Q: A phenylalanine on one strand stands out at this site on the target, a YcfA family protein from Methylobacterium. The binder is an antibody Fv.

Target sequence: MAPKQRSRKTRDVLSMLAKDGWFVARKGPGDHVQYKHPTKPGKVTVDGGASEIPTGTLHNIYRQAGWEW

Starting binder: VH: QVQLVQSGAEVKKPGASVKVSCRASGYTLTNSATSWVRQAPGQGLEWMGWIFPSSDLQDYSQKLQGRVTMTTDTSTNTVYMELRTLQSDDTAVYYCARQEPVKDEFVTTLTPDVWGQGTTVTVSS VL: DVVMTQSPLSLPVTLGQPASISCRSSQSLVFFNVEMGLNWFQQGPGQSPRRLIYKVSNRASGVPDRFSGSGSGTDFTLKISRVEAEDVGVYYCMQYNGGVLTFGGGTKVEIK

Predicted complex (target, then binder):
Amino acid sequence: MAPKQRSRKTRDVLSMLAKDGWFVARKGPGDHVQYKHPTKPGKVTVDGGASEIPTGTLHNIYRQAGWEW
Amino acid sequence: QVQLVQSGAEVKKPGASVKVSCRASGYTLTNSATSWVRQAPGQGLEWMGWIFPSSDLQDYSQKLQGRVTMTTDTSTNTVYMELRTLQSDDTAVYYCARQEPVKDEFVTTLTPDVWGQGTTVTVSS
Amino acid sequence: DVVMTQSPLSLPVTLGQPASISCRSSQSLVFFNVEMGLNWFQQGPGQSPRRLIYKVSNRASGVPDRFSGSGSGTDFTLKISRVEAEDVGVYYCMQYNGGVLTFGGGTKVEIK
Repeated sequence: MAPKQRSRKTRDVLSMLAKDGWFVARKGPGDHVQYKHPTKPGKVTVDGGASEIPTGTLHNIYRQAGWEW
Repeated sequence: QVQLVQSGAEVKKPGASVKVSCRASGYTLTNSATSWVRQAPGQGLEWMGWIFPSSDLQDYSQKLQGRVTMTTDTSTNTVYMELRTLQSDDTAVYYCARQEPVKDEFVTTLTPDVWGQGTTVTVSS
Repeated sequence: DVVMTQSPLSLPVTLGQPASISCRSSQSLVFFNVEMGLNWFQQGPGQSPRRLIYKVSNRASGVPDRFSGSGSGTDFTLKISRVEAEDVGVYYCMQYNGGVLTFGGGTKVEIK
């Protein structure tokens, strides 16, 4: 099987969150945004001011959103 | 068809509590956010708070924090709003409203799209 | 807290004439170069509010095309191209700001 390819671009992560039904629940300072989901537990936090997300942070976002890594 | 039907008018004395019900039909309440908004006579709309039953999330306006509680009964598909320690300036029409996702490519927000008929609460000595 | 300021507070209009309602927010509604969305609600006499415009310029289902919304940043406008008798009522703008709904003070449209 080919390795899974994951975009580190912030815009792609935000698009995936919007498509999966995560809504903006709080805007914080520094372009940080907290997301919630109507039927999924927990929260996802993204630094919307950065054009790319470090791989370790991206992994945590996937875990929080319930996406397969 | 999607509908929100609220309980009937209430007359209360200062210091009492009121609990208004909002029954949803045409959709499953636990999959949506529900807001409560009130309107004093001759005044504008004032947001009170919201509840997301499936996410176990409630948030209330700073003005009403400590006096308001929102709960759900999934067996009757109903949201409740309880306002305690009533004063005369709590006289208003109380509305529940479903908040539905408004999606964009990069952002999803929630806006009221279906409103209940309103419940008049009168607080008088 | 975000403050939404509407003007005018009262708007008497002649039937068939245009009407324009302004809404100004104390904070920008733009997020990632996308409007987070300013909303407009209409409340007829003795009625519940109904959604008129969402995401600045999108008409809700069943809303006549004489209603249009525009604006960006902190300044937004609702226009009625030709006022009809059924348009009487109070119009509210509303901002969704990270979980909080903030309404403008309302603009009462009435026929003179």

What surrounds that phenylalanine?

A: Phe23 lies among strands, with a helix carrying Leu14 and Ala18 and a loop carrying Pro38 nearby. Target residues have no prefix, while H: and L: mark the binder's heavy and light chains, each numbered sequentially. All structures and binding effects here are predicted rather than measured.

Q: I'm worried that H:L57Q with L:F32L might wreck binding. Should I be?

A: No, predicted binding hardly moves, so the starting design remains the incumbent. In CDR-H2, H:Leu57 rests against Lys36, which glutamine only grazes. In CDR-L1, leucine keeps the contacts of L:Phe32 with Leu14 and Gly48, suggesting that a ring is not essential there.

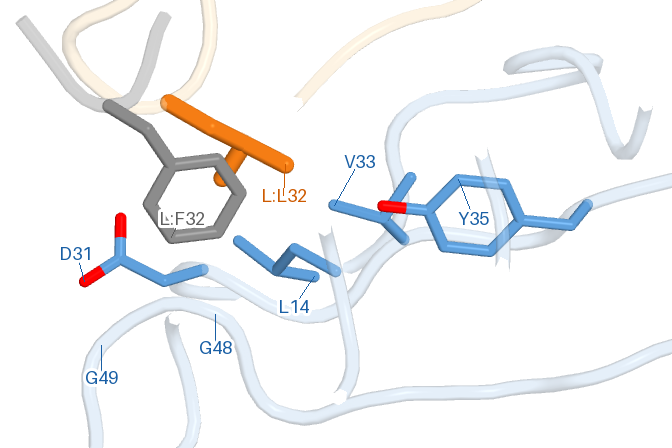
L:F32L near Leu14 and Gly48, with the old side chain gray, the new one orange and target residues blue. Dashes in these pictures mark polar contacts in a single prediction; some don't hold up in repeat predictions, and the text doesn't count them.

Q: After H:W50M, H:S54L and H:S55Y, does the binder hold the target more or less avidly?

A: Less avidly, by prediction, so the incumbent stays. Within CDR-H2, H:Leu54 gains Pro38, and H:Tyr55 spreads over Phe23 and Lys36 to Pro38, trading serine's hydrogen bond to the Pro38 backbone for one to His37. But methionine loses the contact of H:Trp50 with Phe23. That may outweigh the gains, though the mutations cannot be separated.

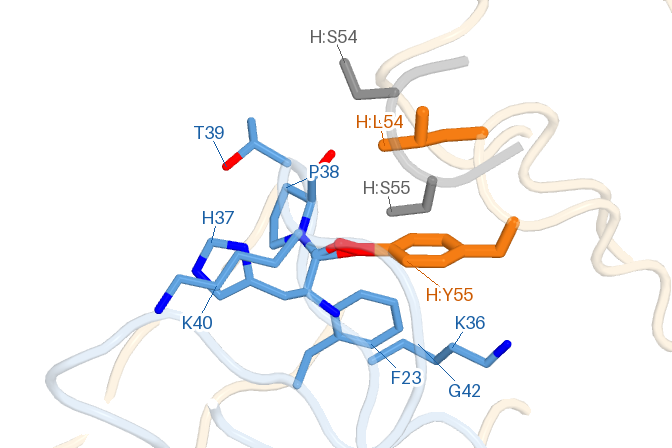
H:S55Y and H:S54L beside Phe23, Lys36, His37 and Pro38.

Q: Could you help me understand how H:L57I with L:G99E affects recognition?

A: Predicted recognition improves, and this design becomes the incumbent. Isoleucine keeps leucine's contact with Lys36. In CDR-L3, L:Gly99 only brushes Val24 and Ala25, whereas glutamate lies against Arg26. An acid plausibly suits that basic neighbourhood, but either mutation could be responsible.

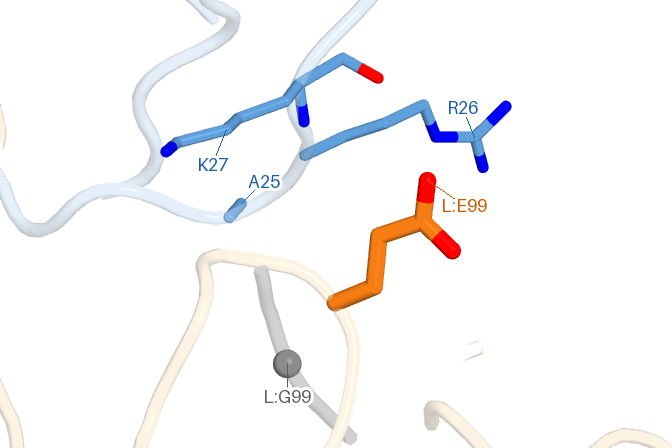
L:G99E beside Ala25, Arg26 and Lys27.

Q: Should I worry that H:L110N might wreck binding?

A: Yes, modelled binding falls sharply, and the mutation is dropped. H:Leu110 in CDR-H3 sits against Phe23, which asparagine scarcely reaches. H:Trp50 also loses that ring, and the CDR-H2 hydrogen bonds shift. A short polar amide is probably a poor substitute for leucine against an aromatic surface.

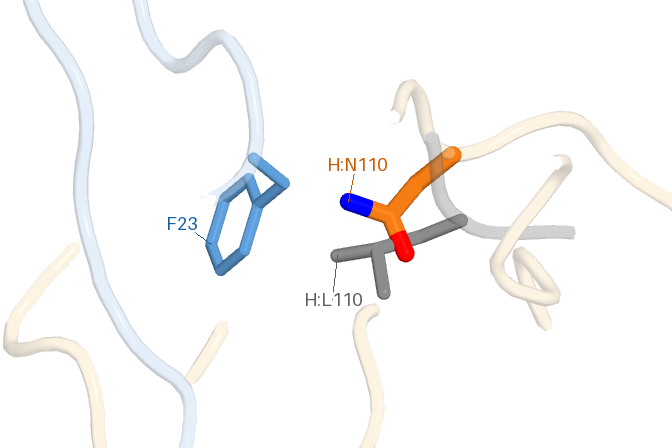
H:L110N next to Phe23.

Q: With H:S55G, L:Y96A and L:G98S, is binding tighter or looser?

A: Far looser, the predictions say, so none is kept. In the incumbent, H:Ser55 hydrogen-bonds to the His37 and Pro38 backbone, and L:Tyr96 in CDR-L3 to the Val24 backbone. Both replacements lack the hydroxyl and lose steady contact. Position L:98 touches the target only lightly before and after, so the lost bonds are the likelier cause.

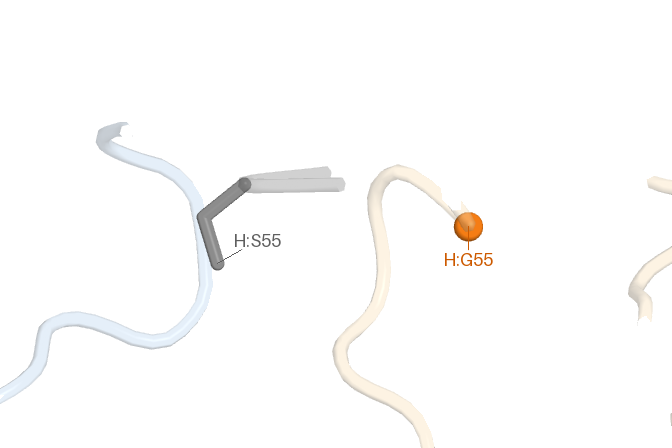
H:S55G, with the old binder laid onto the new pose and no target residue close enough to draw.

Q: How does L:G98S alone affect recognition?

A: Predicted recognition is essentially the same, and the incumbent stands. Glycine skims the strand from Val24 to Lys27, and serine skims much the same stretch, perhaps too small to add anything. This points to H:S55G, L:Y96A or both as the source of the previous loss.

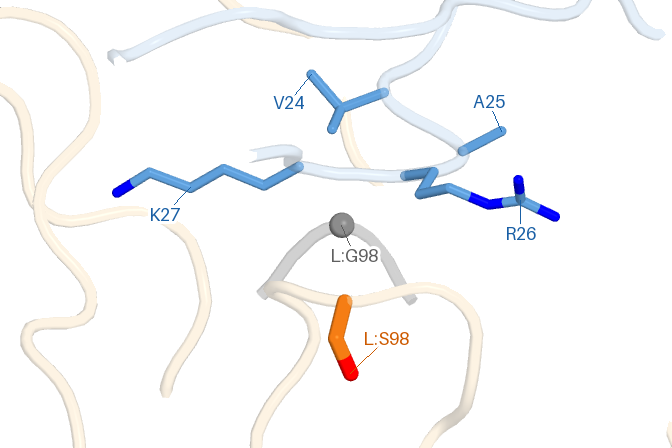
L:G98S along Val24, Ala25, Arg26 and Lys27.

Q: I'm worried about H:S55G with L:E99R. Should I be?

A: Yes, binding is predicted to be much worse, so neither is adopted. H:Gly55 makes a backbone hydrogen bond to Lys36 but gives up serine's bonds to His37 and Pro38. L:Arg99 still touches Arg26, now bringing like charges together, and H:Asp59 loses its salt bridge with Lys36. The blame cannot be assigned to one mutation.

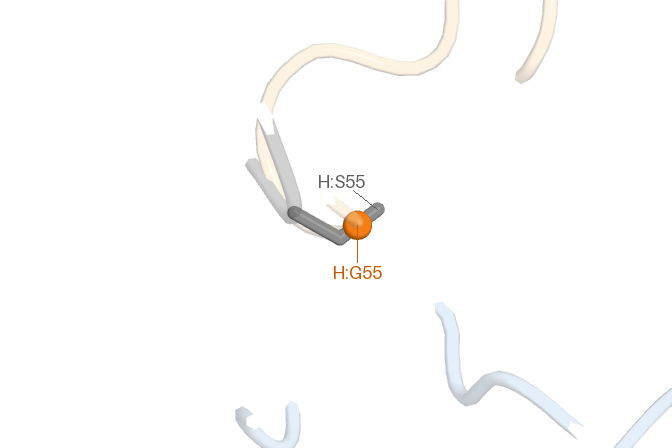
H:S55G, with the old binder overlaid on the new pose and no target residue within drawing range.

Q: After H:S55V and H:D104I, is the target bound more or less avidly?

A: Much less avidly, it is predicted, and the incumbent stays. The complex has no reliable pose, so the new contacts are unknown. Valine lacks the hydroxyl that H:Ser55 offers the target loop, while H:Asp104 in CDR-H3 only grazes Ala18 beforehand. Any explanation is tentative.

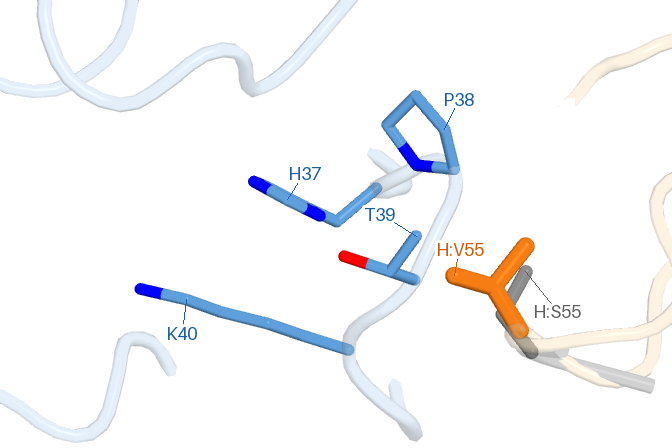
H:S55V, laid onto the earlier design's pose, near His37, Pro38, Thr39 and Lys40.

Q: Help me understand what L:G98W does to recognition.

A: Recognition improves in the model, making this the new incumbent. Where glycine and serine offer little, tryptophan lies across Val24, Arg26, Lys27 and Val33. Its broad ring probably suits the valines and the hydrocarbon stems of the basic residues. Neighbours adjust, with H:Val107 gaining Val24 and L:Phe31 exchanging Lys27 for Leu14.

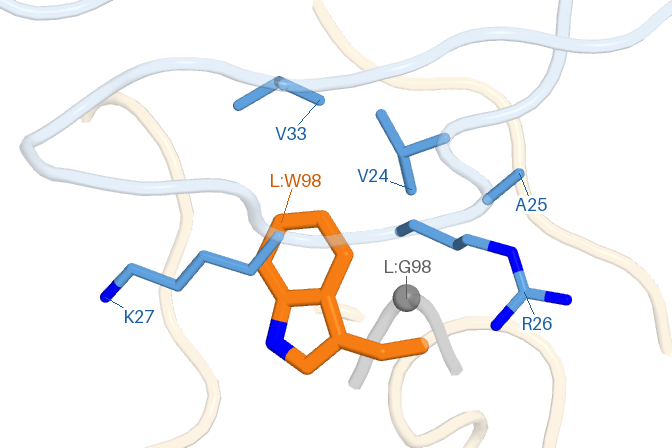
L:G98W with Val24, Arg26, Lys27 and Val33.

Q: Might H:S55H with H:L110Q wreck binding?

A: Yes, predicted binding drops steeply, and both are discarded. Histidine touches Thr39, Lys40 and Pro41 but loses serine's hydrogen bonds to the target backbone. Glutamine still reaches Phe23, though like asparagine it sets a polar amide against the ring. Either could be costly.

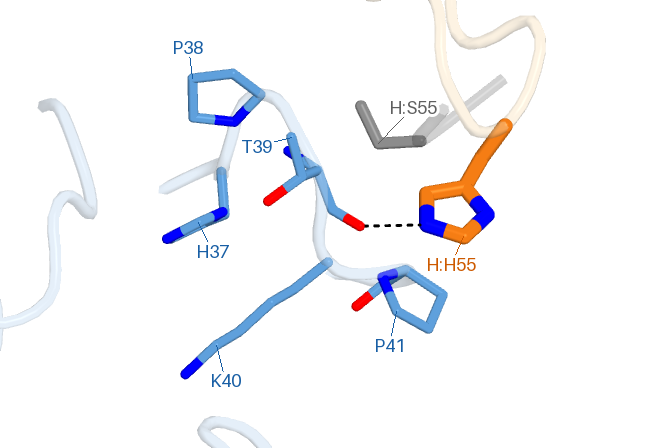
H:S55H beside Thr39, Lys40 and Pro41.

Q: Do H:F52W and H:T109F make binding stronger or weaker?

A: Far weaker, as computed, so the incumbent holds. Tryptophan in CDR-H2 meets the same Phe23 and Pro38 as H:Phe52, and H:Phe109 in CDR-H3 turns threonine's glancing touch on Val24 into a fuller one. Those contacts don't explain the loss. The bulk may displace neighbours, since H:Ser55 and H:Thr108 lose hydrogen bonds to Pro38 and Ala18 respectively.

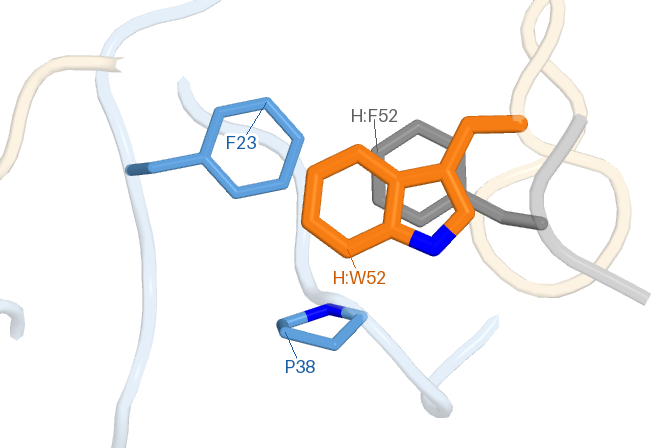
H:F52W with Phe23 and Pro38.

Q: What is the effect of H:T108Y with L:M36N on recognition?

A: Predicted recognition suffers badly, and neither is retained. In CDR-H3, tyrosine loses threonine's hydrogen bond to Ala18 but covers Ala18, Gly21, Trp22 and Phe23, keeping the backbone bond with Val24. In CDR-L1, L:Met36 touches Val24 and asparagine does not. H:Val107 and L:Trp98 lose Val24 too, so uncovering this valine may be the cost, though tyrosine's size could contribute.

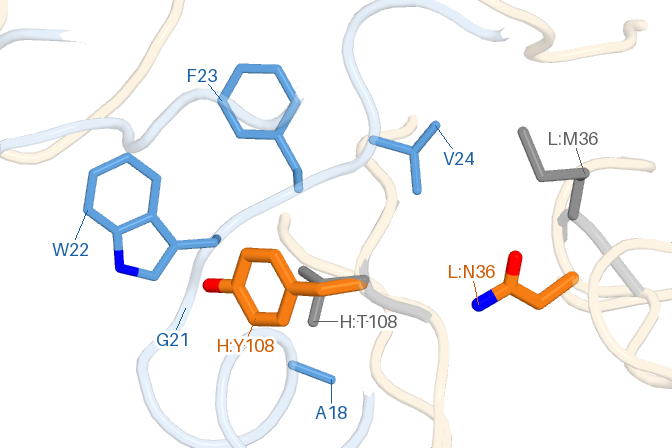
H:T108Y and L:M36N around Ala18, Gly21, Trp22, Phe23 and Val24.

Q: Should I fear for binding with H:T108I, L:N97L and L:E99R?

A: No, they are predicted to enhance it, and all enter the incumbent. Isoleucine gives up the Ala18 hydrogen bond and covers the same patch as tyrosine, keeping the Val24 backbone bond. Its compact, nonpolar shape may fit better. Position L:97 has no steady target contact either way. L:Arg99 keeps glutamate's backbone bond with Ala25 but loses a salt bridge to Lys36 and sits near the like-charged Arg26. No mutation can claim the gain, but arginine is evidently tolerable, which shifts suspicion for its earlier result toward H:S55G.

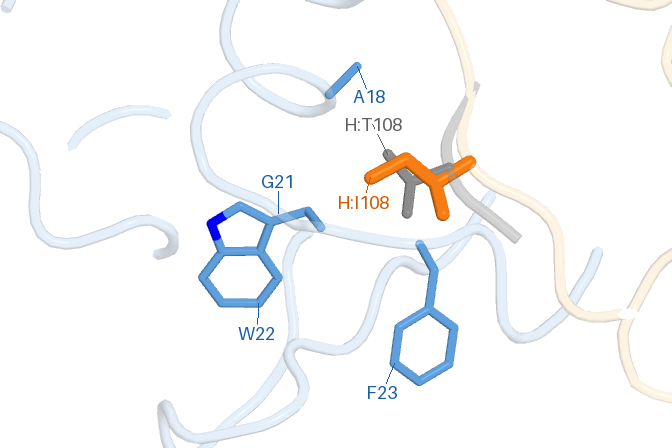
H:T108I with Ala18, Gly21, Trp22 and Phe23.

Q: After H:F106Y, is binding more or less avid?

A: Apparently neither: predicted binding is about level, and H:Phe106 stays. This CDR-H3 ring lies against Arg11 and Ser15 on the helix. Tyrosine does likewise and adds Leu14, with no evident benefit from its hydroxyl.

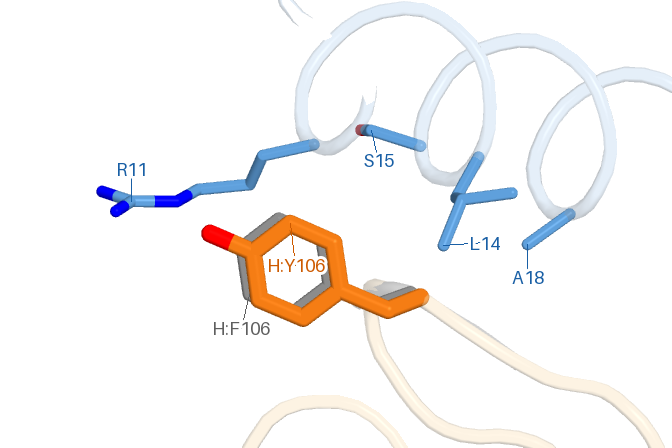
H:F106Y beside Arg11, Leu14 and Ser15.

Q: I wonder how H:E105G, L:F32Y and L:W98F affect recognition.

A: It is predicted to suffer greatly, so the incumbent is unchanged. Glycine removes the light touch of H:Glu105 on Ser15 and Ala18, and may loosen CDR-H3. L:Tyr32 adds Thr10 and Arg11 to Leu14 and Gly48. L:Phe98 keeps Lys27 but loses Val24 and Arg26. That shrinkage fits tryptophan's earlier benefit, although the other mutations may share the blame.

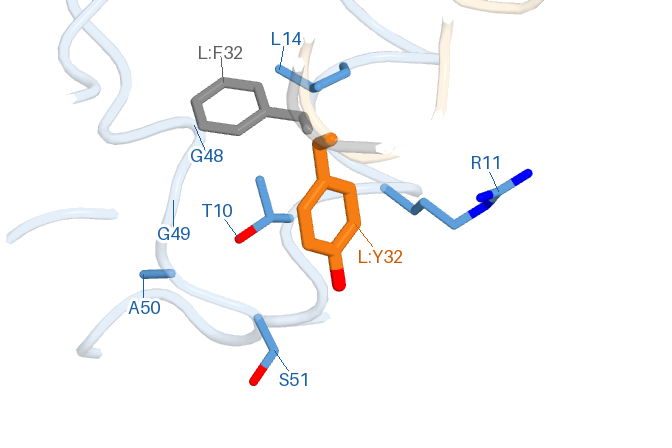
L:F32Y among Thr10, Arg11, Leu14 and Gly48.

Q: Which design comes out best overall?

A: The one carrying H:L57I, H:T108I, L:N97L, L:G98W and L:G99R, the last reached by way of glutamate. It is predicted to bind far better than the start, with a confidently modelled interface.

Final binder: VH: QVQLVQSGAEVKKPGASVKVSCRASGYTLTNSATSWVRQAPGQGLEWMGWIFPSSDIQDYSQKLQGRVTMTTDTSTNTVYMELRTLQSDDTAVYYCARQEPVKDEFVITLTPDVWGQGTTVTVSS VL: DVVMTQSPLSLPVTLGQPASISCRSSQSLVFFNVEMGLNWFQQGPGQSPRRLIYKVSNRASGVPDRFSGSGSGTDFTLKISRVEAEDVGVYYCMQYLWRVLTFGGGTKVEIK

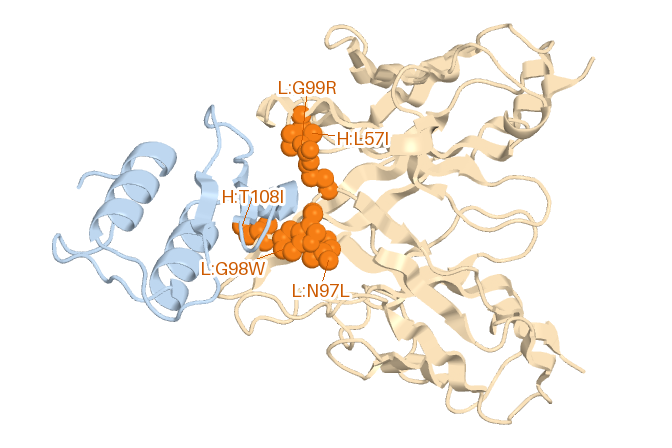
The final complex, target pale blue and binder pale orange, with side chains that differ from the start as orange spheres.

Q: So what does this target want from a binder?

A: The predictions favor nonpolar cover around Phe23, from H:Phe52, H:Ile57, H:Ile108 and especially H:Leu110. They favor tryptophan at L:98, spanning Val24, Arg26 and Lys27. The best design also hydrogen-bonds to the target backbone: H:Ile108 and L:Tyr96 to Val24, L:Arg99 to Ala25, and H:Ser54 and H:Ser55 to the stretch from Lys36 to Pro38.

The helix side appears more forgiving, accepting either phenylalanine or tyrosine at H:106 and, in one paired test, leucine at L:32. Position L:99 carries either charge in improved designs.

The clearest thing to avoid is a polar amide at H:110. Every design replacing H:Ser55 also fares worse in prediction, though each has other mutations. With the same caveat, the predictions discourage extra bulk at H:52 and H:109, a smaller ring at L:98, and removing H:Trp50, L:Met36 or L:Tyr96.